A tryptophan stood on a helix at one end of the binding site, offering its broad aromatic face to a partner. The site belonged to a bacterial NADPH-dependent FMN reductase-like domain-containing protein, and the binder was a 65-residue minibinder with two helices. All structures and binding changes here came from a computer model that rated predicted interfaces, and nothing was measured.

Target sequence: MKMLVLLGSPRKGGNSETLARKVGEAVEKEGWTVDYIRLNDLQLRSCQGCGGCEKTGVCVVKDDMTGVYEAVDAADRILLVSPVHFYGLSGQAKSCGDRFQAHWSRKYLLNIRFRQGEGRKGYLLSTSATTGPKIFDCSILTTRYIFDAMDIEYGGEFLVKGVDSRKAVLGLPDEMDRAEQFGRAIAAGRV

Starting binder: GYFDQLSELEQMQIEYAGVLNILQAEKRAYEAMGGKNLFAKKMIEAYEEYLAELQAEIDELKAAQ

In silico complex, binder last:
């Protein structure tokens, strides 16, 4: 079983990445392979709207997104990781997500149901500096559409509010324990 | 933090403005691409539906004051 972690934080070692690595470590302990891609380290263009994927389901733009497409197609579980930026996904996470226009074309224009019946799932892991009751709503909405384009069931989310300083979650042992239990739940098929 | 000191109504109004900015940016990108990208169009429609629901909740809170 293979899990892909897409790290959408612009910062190395931030709260969302720290939690994501705790989740990934728990999954690895169950015998899975876990691959991490830090989106901010990649050379990614935004979707150009060119229509070049409509007849093939494959994006014509040549950049580091090629490796991301391959990793997504190989994964059994996908964790999209992003802090809340301006009430939504980070810029890098959103730009990466938009490039799944190619997978949307594969599914909806070419009618190709990739790995159908295998029970692939995707999740959102997100953090917010604030504690507003709806702070994650837009990020969840956007993430659901991205996984739909990938033809992957949305398996849920892991959310932490009120973490502002870098690595603040290391001082929150209950949240770190929850992250470990979330990883165990993924590996057990409970989420 | 400053946001946590606001009323529920004020927090929802600020969120509405934030998501509206996301919608407007998505619409500008969609139009700049020629208005042909169906994936982007579906996202725009989802943001519009969310904002309509949020506006209804905001209106309900105002009426309860």
């Amino acid at each position: 079983m293979k899990m892909l972690v897409l790290l959408g934080s612009p910062r190395k070692g931030g709260n969302s990445e720290t939690l994501a690595r705790k989740v990934g470590e728990a999954v690895e302990k169950e015998g899975w392979t876990v691959d991490y891609i830090r989106l901010n380290d990649l050379q990614l263009r935004s979707c150009q709207g060119c229509g070049g994927c409509e007849k093939t389901g494959v994006c014509v733009v040549k950049d580091d997104m090629t490796g991301v497409y391959e990793a997504v197609d190989a994964a059994d579980r996908i964790l999209l990781v992003s802090p809340v930026h301006f009430y939504g996904l980070s810029g890098q996470a959103k730009s990466c997500g938009d490039r799944f226009q190619a997978h949307w074309s594969r599914k909806y224009l070419l009618n190709i149901r990739f790995r159908q019946g295998e029970g692939r799932k995707g999740y959102l892991l997100s953090t917010s500096a604030t504690t507003g009751p709806k702070i994650f709503d837009c990020s969840i909405l956007t993430t659901r559409y991205i996984f739909d384009a990938m033809d992957i069931e949305y398996g849920g989310e892991f959310l932490v509010k009120g973490v502002d300083s870098r690595k603040a979650v290391l001082g929150l042992p209950d949240e770190m324990d929850r992250a470990e239990q979330f990883g165990r739940a993924i590996a057990a098929g409970r989420v | 933090g400053y946001f946590d000191q606001l009323s529920e109504l004020e927090q929802m109004q600020i969120e509405y403005a934030g998501v509206l900015n996301i919608l407007q940016a998505e619409k500008r990108a969609y139009e700049a691409m020629g208005g042909k990208n169906l994936f982007a169009k579906k996202m725009i429609e989802a943001y519009e539906e969310y904002l309509a629901e949020l506006q209804a909740e905001i209106d309900e809170l105002k009426a309860a004051q």

Each variant was built on the best design so far, the incumbent, and compared with it.

## Variant 1: I14V and V19I

Both swaps lay in the binder's first helix, where Ile14 rested against target Tyr87 and Val19 against target Cys138. The pair scored far below the starting design and was dropped. Val14 only grazed Tyr87, while Ile19 still met Cys138. Thinner packing at 14 or crowding at 19 could have been responsible.

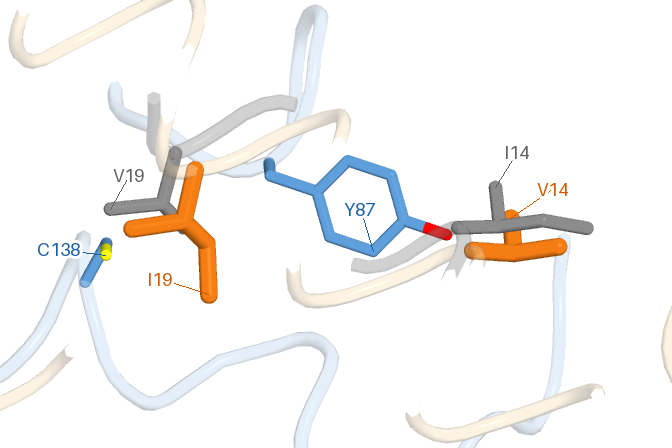
I14V and V19I beside target Tyr87 and Cys138, with old side chains gray, new ones orange and target residues blue. The close-ups each come from a single predicted structure, whose polar contacts are dashed; the text counts only contacts that most of the models share.

## Variant 2: M43S

Met43, in the binder's second helix, lay against target Thr142 and Tyr145. Serine was predicted to be very harmful and was rejected. The model could no longer place the binder with confidence. Methionine's long, flexible side chain suits an aromatic neighbor, and a short polar one probably left that surface uncovered.

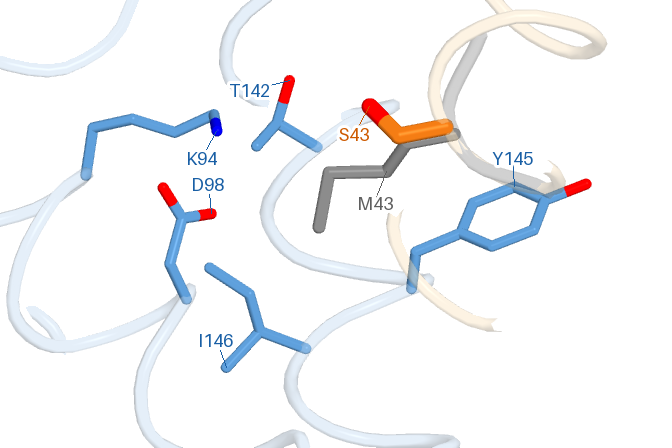
M43S laid onto the earlier pose, near target Lys94, Asp98, Thr142, Tyr145 and Ile146.

## Variant 3: L54F

Farther along the second helix, Leu54 touched target Lys134. Phenylalanine scored about level with it, so the starting design stayed. The ring also lay against Lys134, whose hydrocarbon stem apparently accepted either partner. Elsewhere, binder Glu15 gained a hydrogen bond to the Lys134 backbone, while binder Ile14 lost its packing on Tyr87.

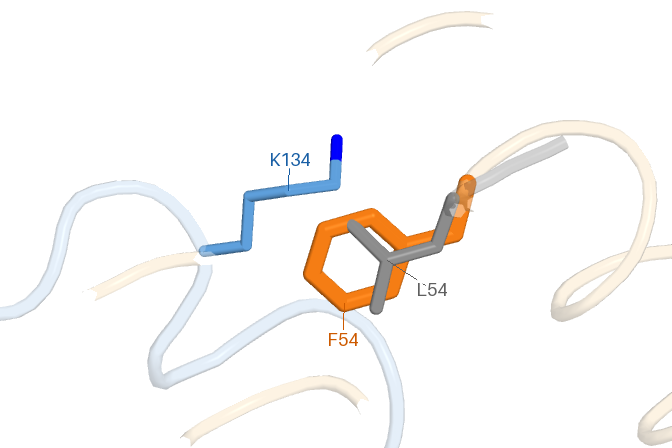
L54F next to target Lys134.

## Variant 4: I14T

This swap changed only Ile14, the binder residue leaning on target Tyr87. It was predicted to be harmless but brought no gain and was not kept. Threonine, branched like isoleucine, still packed against the ring. Since a smaller side chain was tolerated here, V19I became the likelier cause of the loss in variant 1.

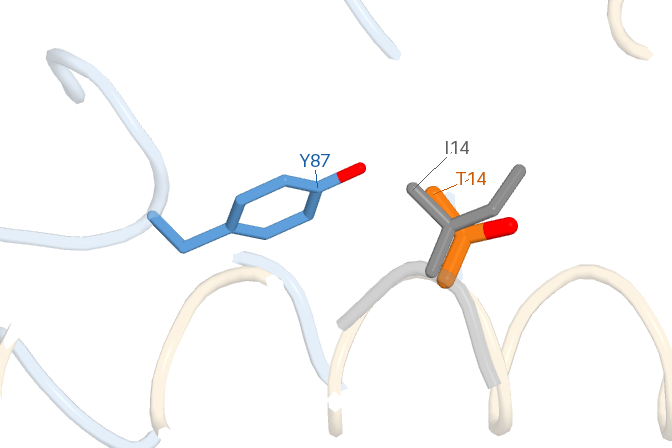
I14T next to target Tyr87.

## Variant 5: M33Q and L54F

Met33, late in the binder's first helix, sat against Gln48 and Gly49 of a target loop, and Leu54 touched target Lys134. This variant outperformed the starting design in silico and became the incumbent, carrying both swaps forward.

Gln33 kept the loop contacts and added a hydrogen bond to the backbone of target Cys47. Phe54 stayed on Lys134, and binder Glu15 again bonded to that residue's backbone. Because L54F alone had been neutral, the gain probably came from glutamine, whose amide suits exposed backbone better than methionine does.

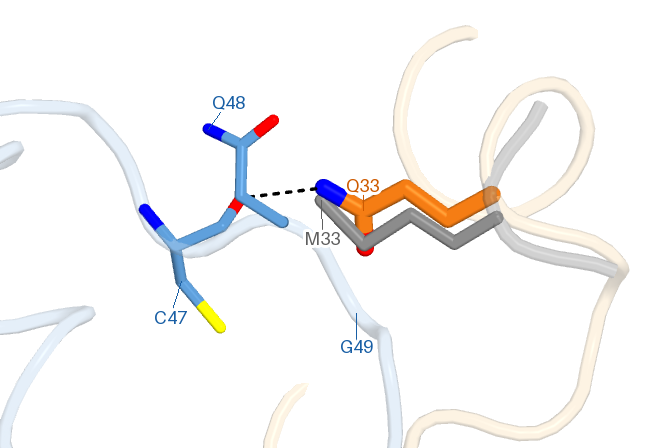
M33Q beside target Cys47, Gln48 and Gly49.

## Variant 6: E26L

Glu26, in the binder's first helix, formed a salt bridge with target Lys94 but also sat near the like charge of target Asp98. Leucine was inferior by the score and was discarded. It made only glancing contact with Lys94. Losing the salt bridge evidently cost more than relieving the repulsion saved.

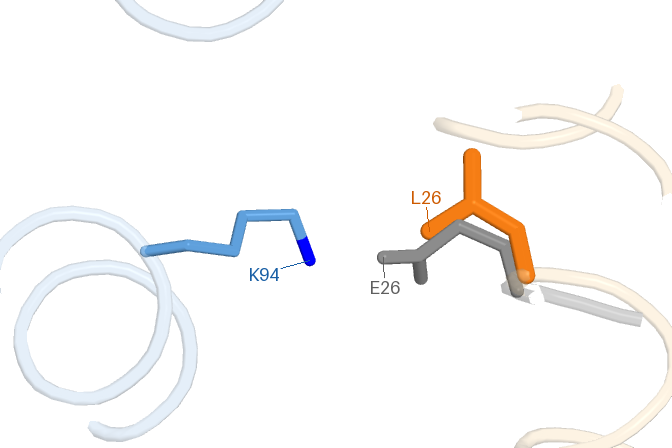
E26L next to target Lys94.

## Variant 7: F3M and I14E

Phe3, in the binder's opening loop, touched target Gly132, while Ile14 by now only brushed target Tyr87. The variant underperformed badly in silico, and the incumbent stood. No reliable pose emerged. A new acid beside binder Glu15 may have been unfavorable, but the effects of the two swaps could not be separated.

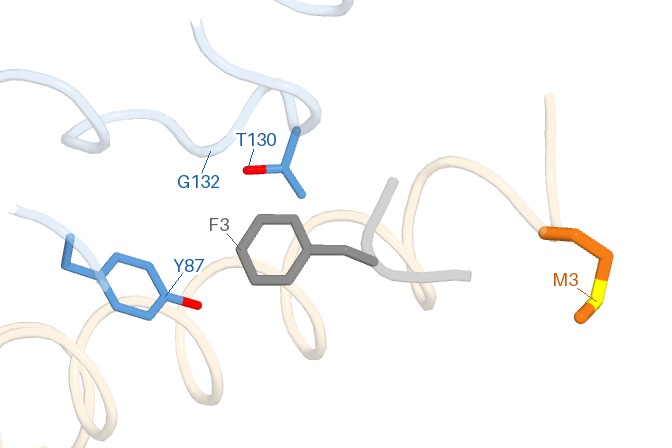
F3M laid onto the earlier pose, near target Tyr87, Thr130 and Gly132.

## Variant 8: A46G and F54V

In the binder's second helix, Ala46 nestled against target Leu141 and Tyr145, and Phe54 against target Lys134. Shrinking both gave a design that scored far below the incumbent and was set aside. Gly46 scarcely reached its neighbors, Val54 still touched Lys134, and binder Asp4 lost its hydrogen bond to target Thr131. Glycine and valine both favor helices less than the residues they replaced, so either or both might have unsettled this one.

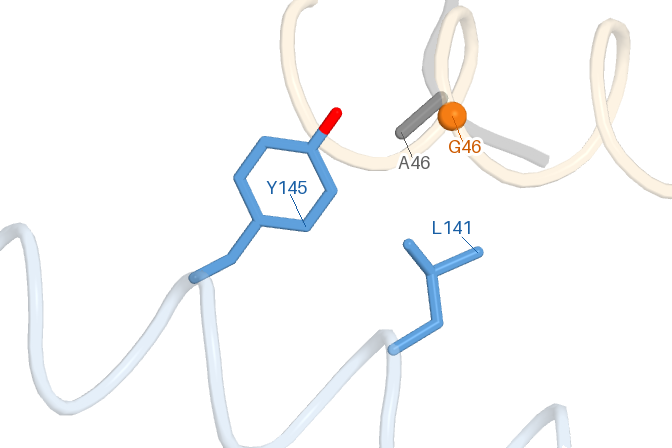
A46G beside target Leu141 and Tyr145.

## Variant 9: L38R

Leu38, at the start of the binder's second helix, packed against the site's tryptophan, Trp104. Arginine proved superior by the score, making this variant the incumbent. Arg38 kept the tryptophan contact, and binder Tyr50 gained one with target Lys134. Arginine's flat, positive tip can interact favorably with an aromatic face, a plausible but unconfirmed reason for the gain.

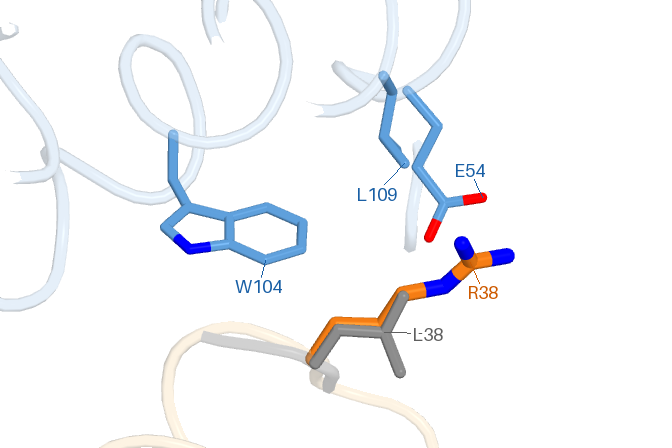
L38R near target Glu54, Trp104 and Leu109.

## Variant 10: V19L

Binder Val19 sat against target Cys138. Leucine was predicted to be strongly harmful and was not adopted. It reached Tyr87 as well as Cys138, but at distant points binder Asp4 lost its hydrogen bond to Thr131 and binder Phe39 lost touch with Phe100. The extra bulk may have levered the binder out of position, which would also fit the result with isoleucine in variant 1.

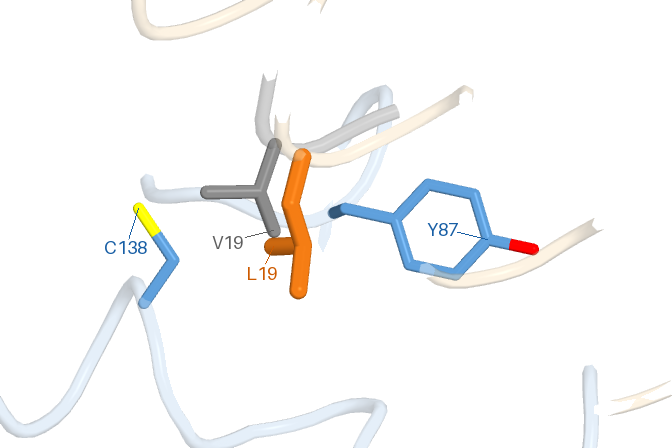
V19L beside target Tyr87 and Cys138.

## Variant 11: N21S and A46I

Asn21, in the binder's first helix, had no lasting contact with the target, whereas Ala46 lay against target Leu141 and Tyr145. By the score, the variant was greatly inferior, and neither swap was kept. Its binding pose was uncertain. Isoleucine may have been too large for the space at 46, though an effect of N21S could not be excluded.

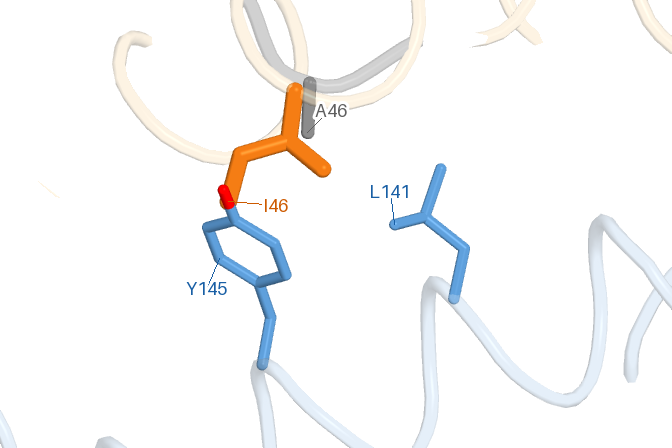
A46I laid onto the earlier pose, near target Leu141 and Tyr145.

## Variant 12: D4E

Asp4, in the binder's opening loop, hydrogen-bonded to target Thr131. Glutamate performed about equally in silico, leaving the incumbent in place. It bonded to the same threonine, suggesting that the loop could absorb a slightly longer side chain.

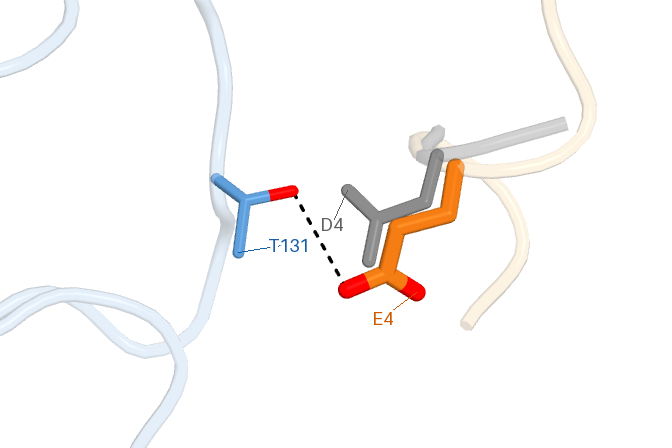
D4E next to target Thr131.

## Variant 13: I14M and E15K

Binder Ile14 was only skimming target Tyr87. Its neighbor Glu15 packed against Tyr87, Gly132, Pro133 and Lys134 and hydrogen-bonded to the Lys134 backbone. The two swaps scored far below the incumbent and were abandoned. The model found no dependable pose. Charge reversal at the well-connected position 15 was the natural suspect, but this pair alone could not establish it.

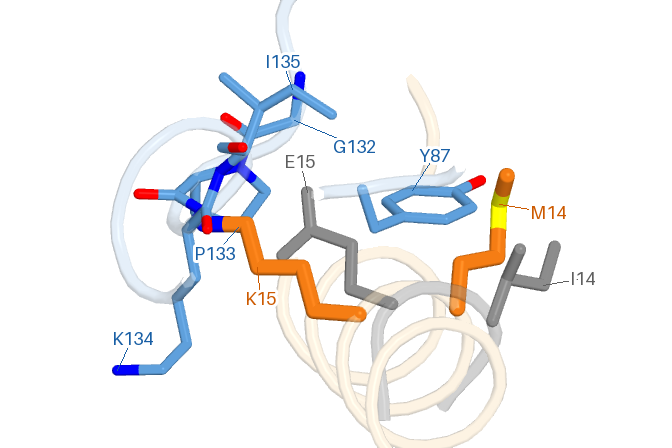
I14M and E15K laid onto the earlier pose, near target Tyr87, Gly132, Pro133, Lys134 and Ile135.

## Variant 14: A29K and A46G

Ala29, in the binder's first helix, made no steady contact with the target, and Ala46 rested on target Leu141 and Tyr145. Together the swaps were predicted to be helpful, and both entered the new incumbent.

Lys29 formed a salt bridge with target Asp98, despite lying near target Lys94. Gly46 hardly touched Leu141 or Tyr145. Binder Lys42 now packed on Tyr145, Met43 lost Thr142, and Glu15 added a hydrogen bond to the backbone of target Ile135. The salt bridge was a plausible source of the gain, though neither swap was tested alone. Glycine was clearly tolerable in this setting, which shifted suspicion in variant 8 toward F54V or that particular combination.

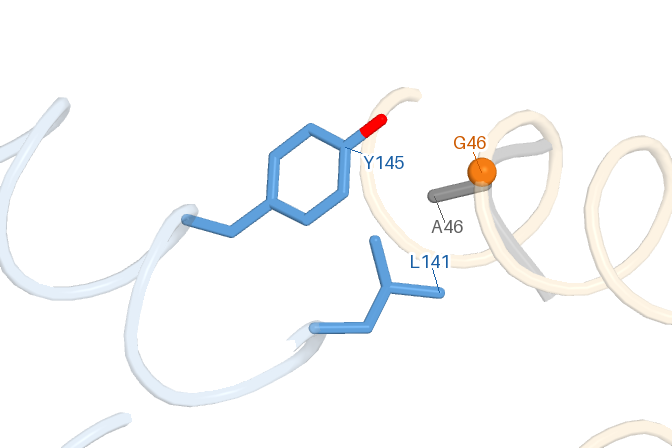
A46G beside target Leu141 and Tyr145.

## Variant 15: E15K

Binder Glu15 now lay against target Tyr87 and the loop from Gly132 to Lys134, bonding to the backbone at Lys134 and Ile135. Lysine underperformed by a wide margin in silico and was rejected. Again the binder could not be confidently placed, so this swap alone could account for variant 13. A carboxylate can accept hydrogen bonds from backbone NH groups, whereas lysine cannot and would probably also be repelled by Lys134.

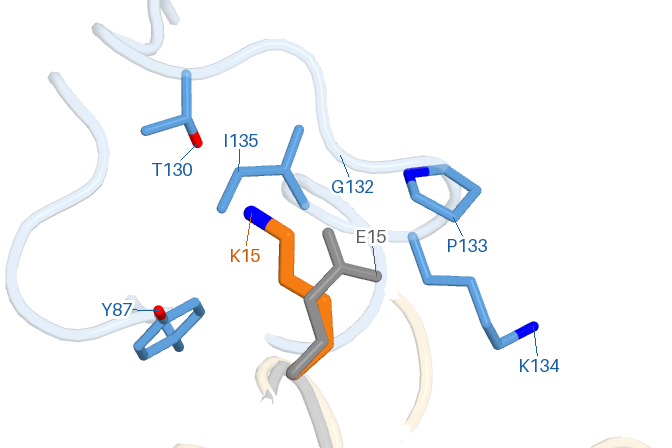
E15K laid onto the earlier pose, near target Tyr87, Thr130, Gly132, Pro133, Lys134 and Ile135.

## Variant 16: F3N

Binder Phe3 touched target Thr130 and Gly132. Asparagine scored about the same, and the incumbent was retained. Asn3 had no stable target contact and binder Asp4 lost its bond to Thr131, while Gln11 picked up Gly132 and Met43 regained Thr142. The opening loop thus seemed to contribute little, making I14E the likelier problem in variant 7.

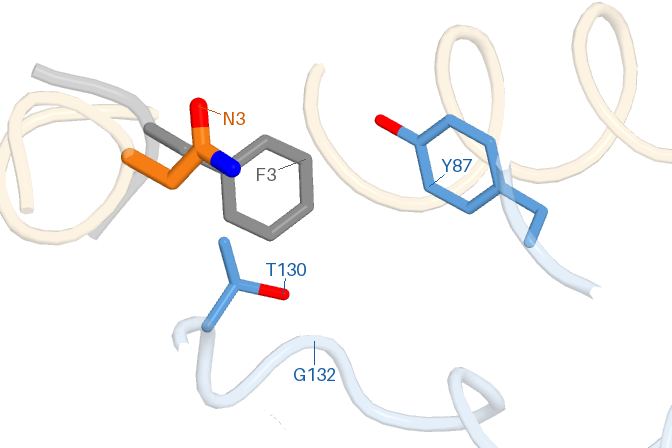
F3N near target Tyr87, Thr130 and Gly132.

## What the target wanted

The best design was variant 14, which carried A29K, M33Q, L38R, A46G and L54F. It scored far above the starting design and had a confidently predicted interface.

Final binder: GYFDQLSELEQMQIEYAGVLNILQAEKRKYEAQGGKNRFAKKMIEGYEEYLAEFQAEIDELKAAQ

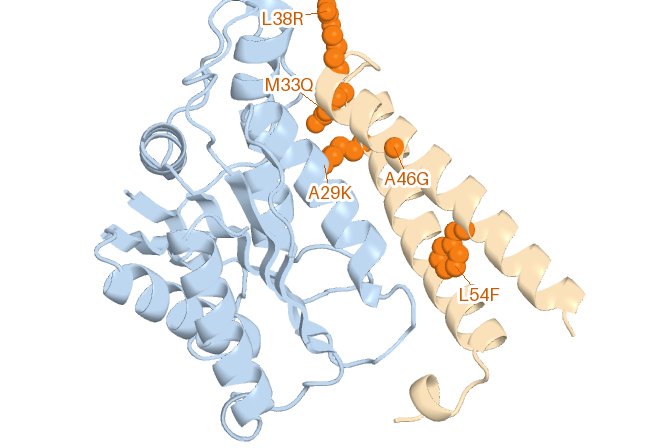
The final complex, with the target pale blue, the binder pale orange and side chains that differ from the start as orange spheres.

Along the binder's first helix, the predictions favored glutamate at 15 for the target backbone at Lys134 and Ile135, a compact valine at 19 against Cys138, and glutamine at 33 for the Cys47 backbone. They also favored complementary charges, with Glu26 facing target Lys94 and, less certainly, Lys29 facing target Asp98.

Along the second helix, they favored arginine at 38 against target Trp104, methionine at 43 against Tyr145, a small residue at 46, and leucine or phenylalanine at 54 against Lys134. Binder Phe39 filled a patch that included Phe100, Trp104 and Tyr145, Tyr47 and Tyr50 hydrogen-bonded to target Thr142 and Asp137, and Glu57 paired with Lys134, although none of these positions was varied. Binder positions 3, 4 and 14 allowed some freedom.

The predictions argued against lysine at 15, extra bulk at 19, leucine in place of the acid at 26, and serine at 43. On the weaker evidence of paired swaps, they also disfavored glutamate at 14, isoleucine at 46 and valine at 54.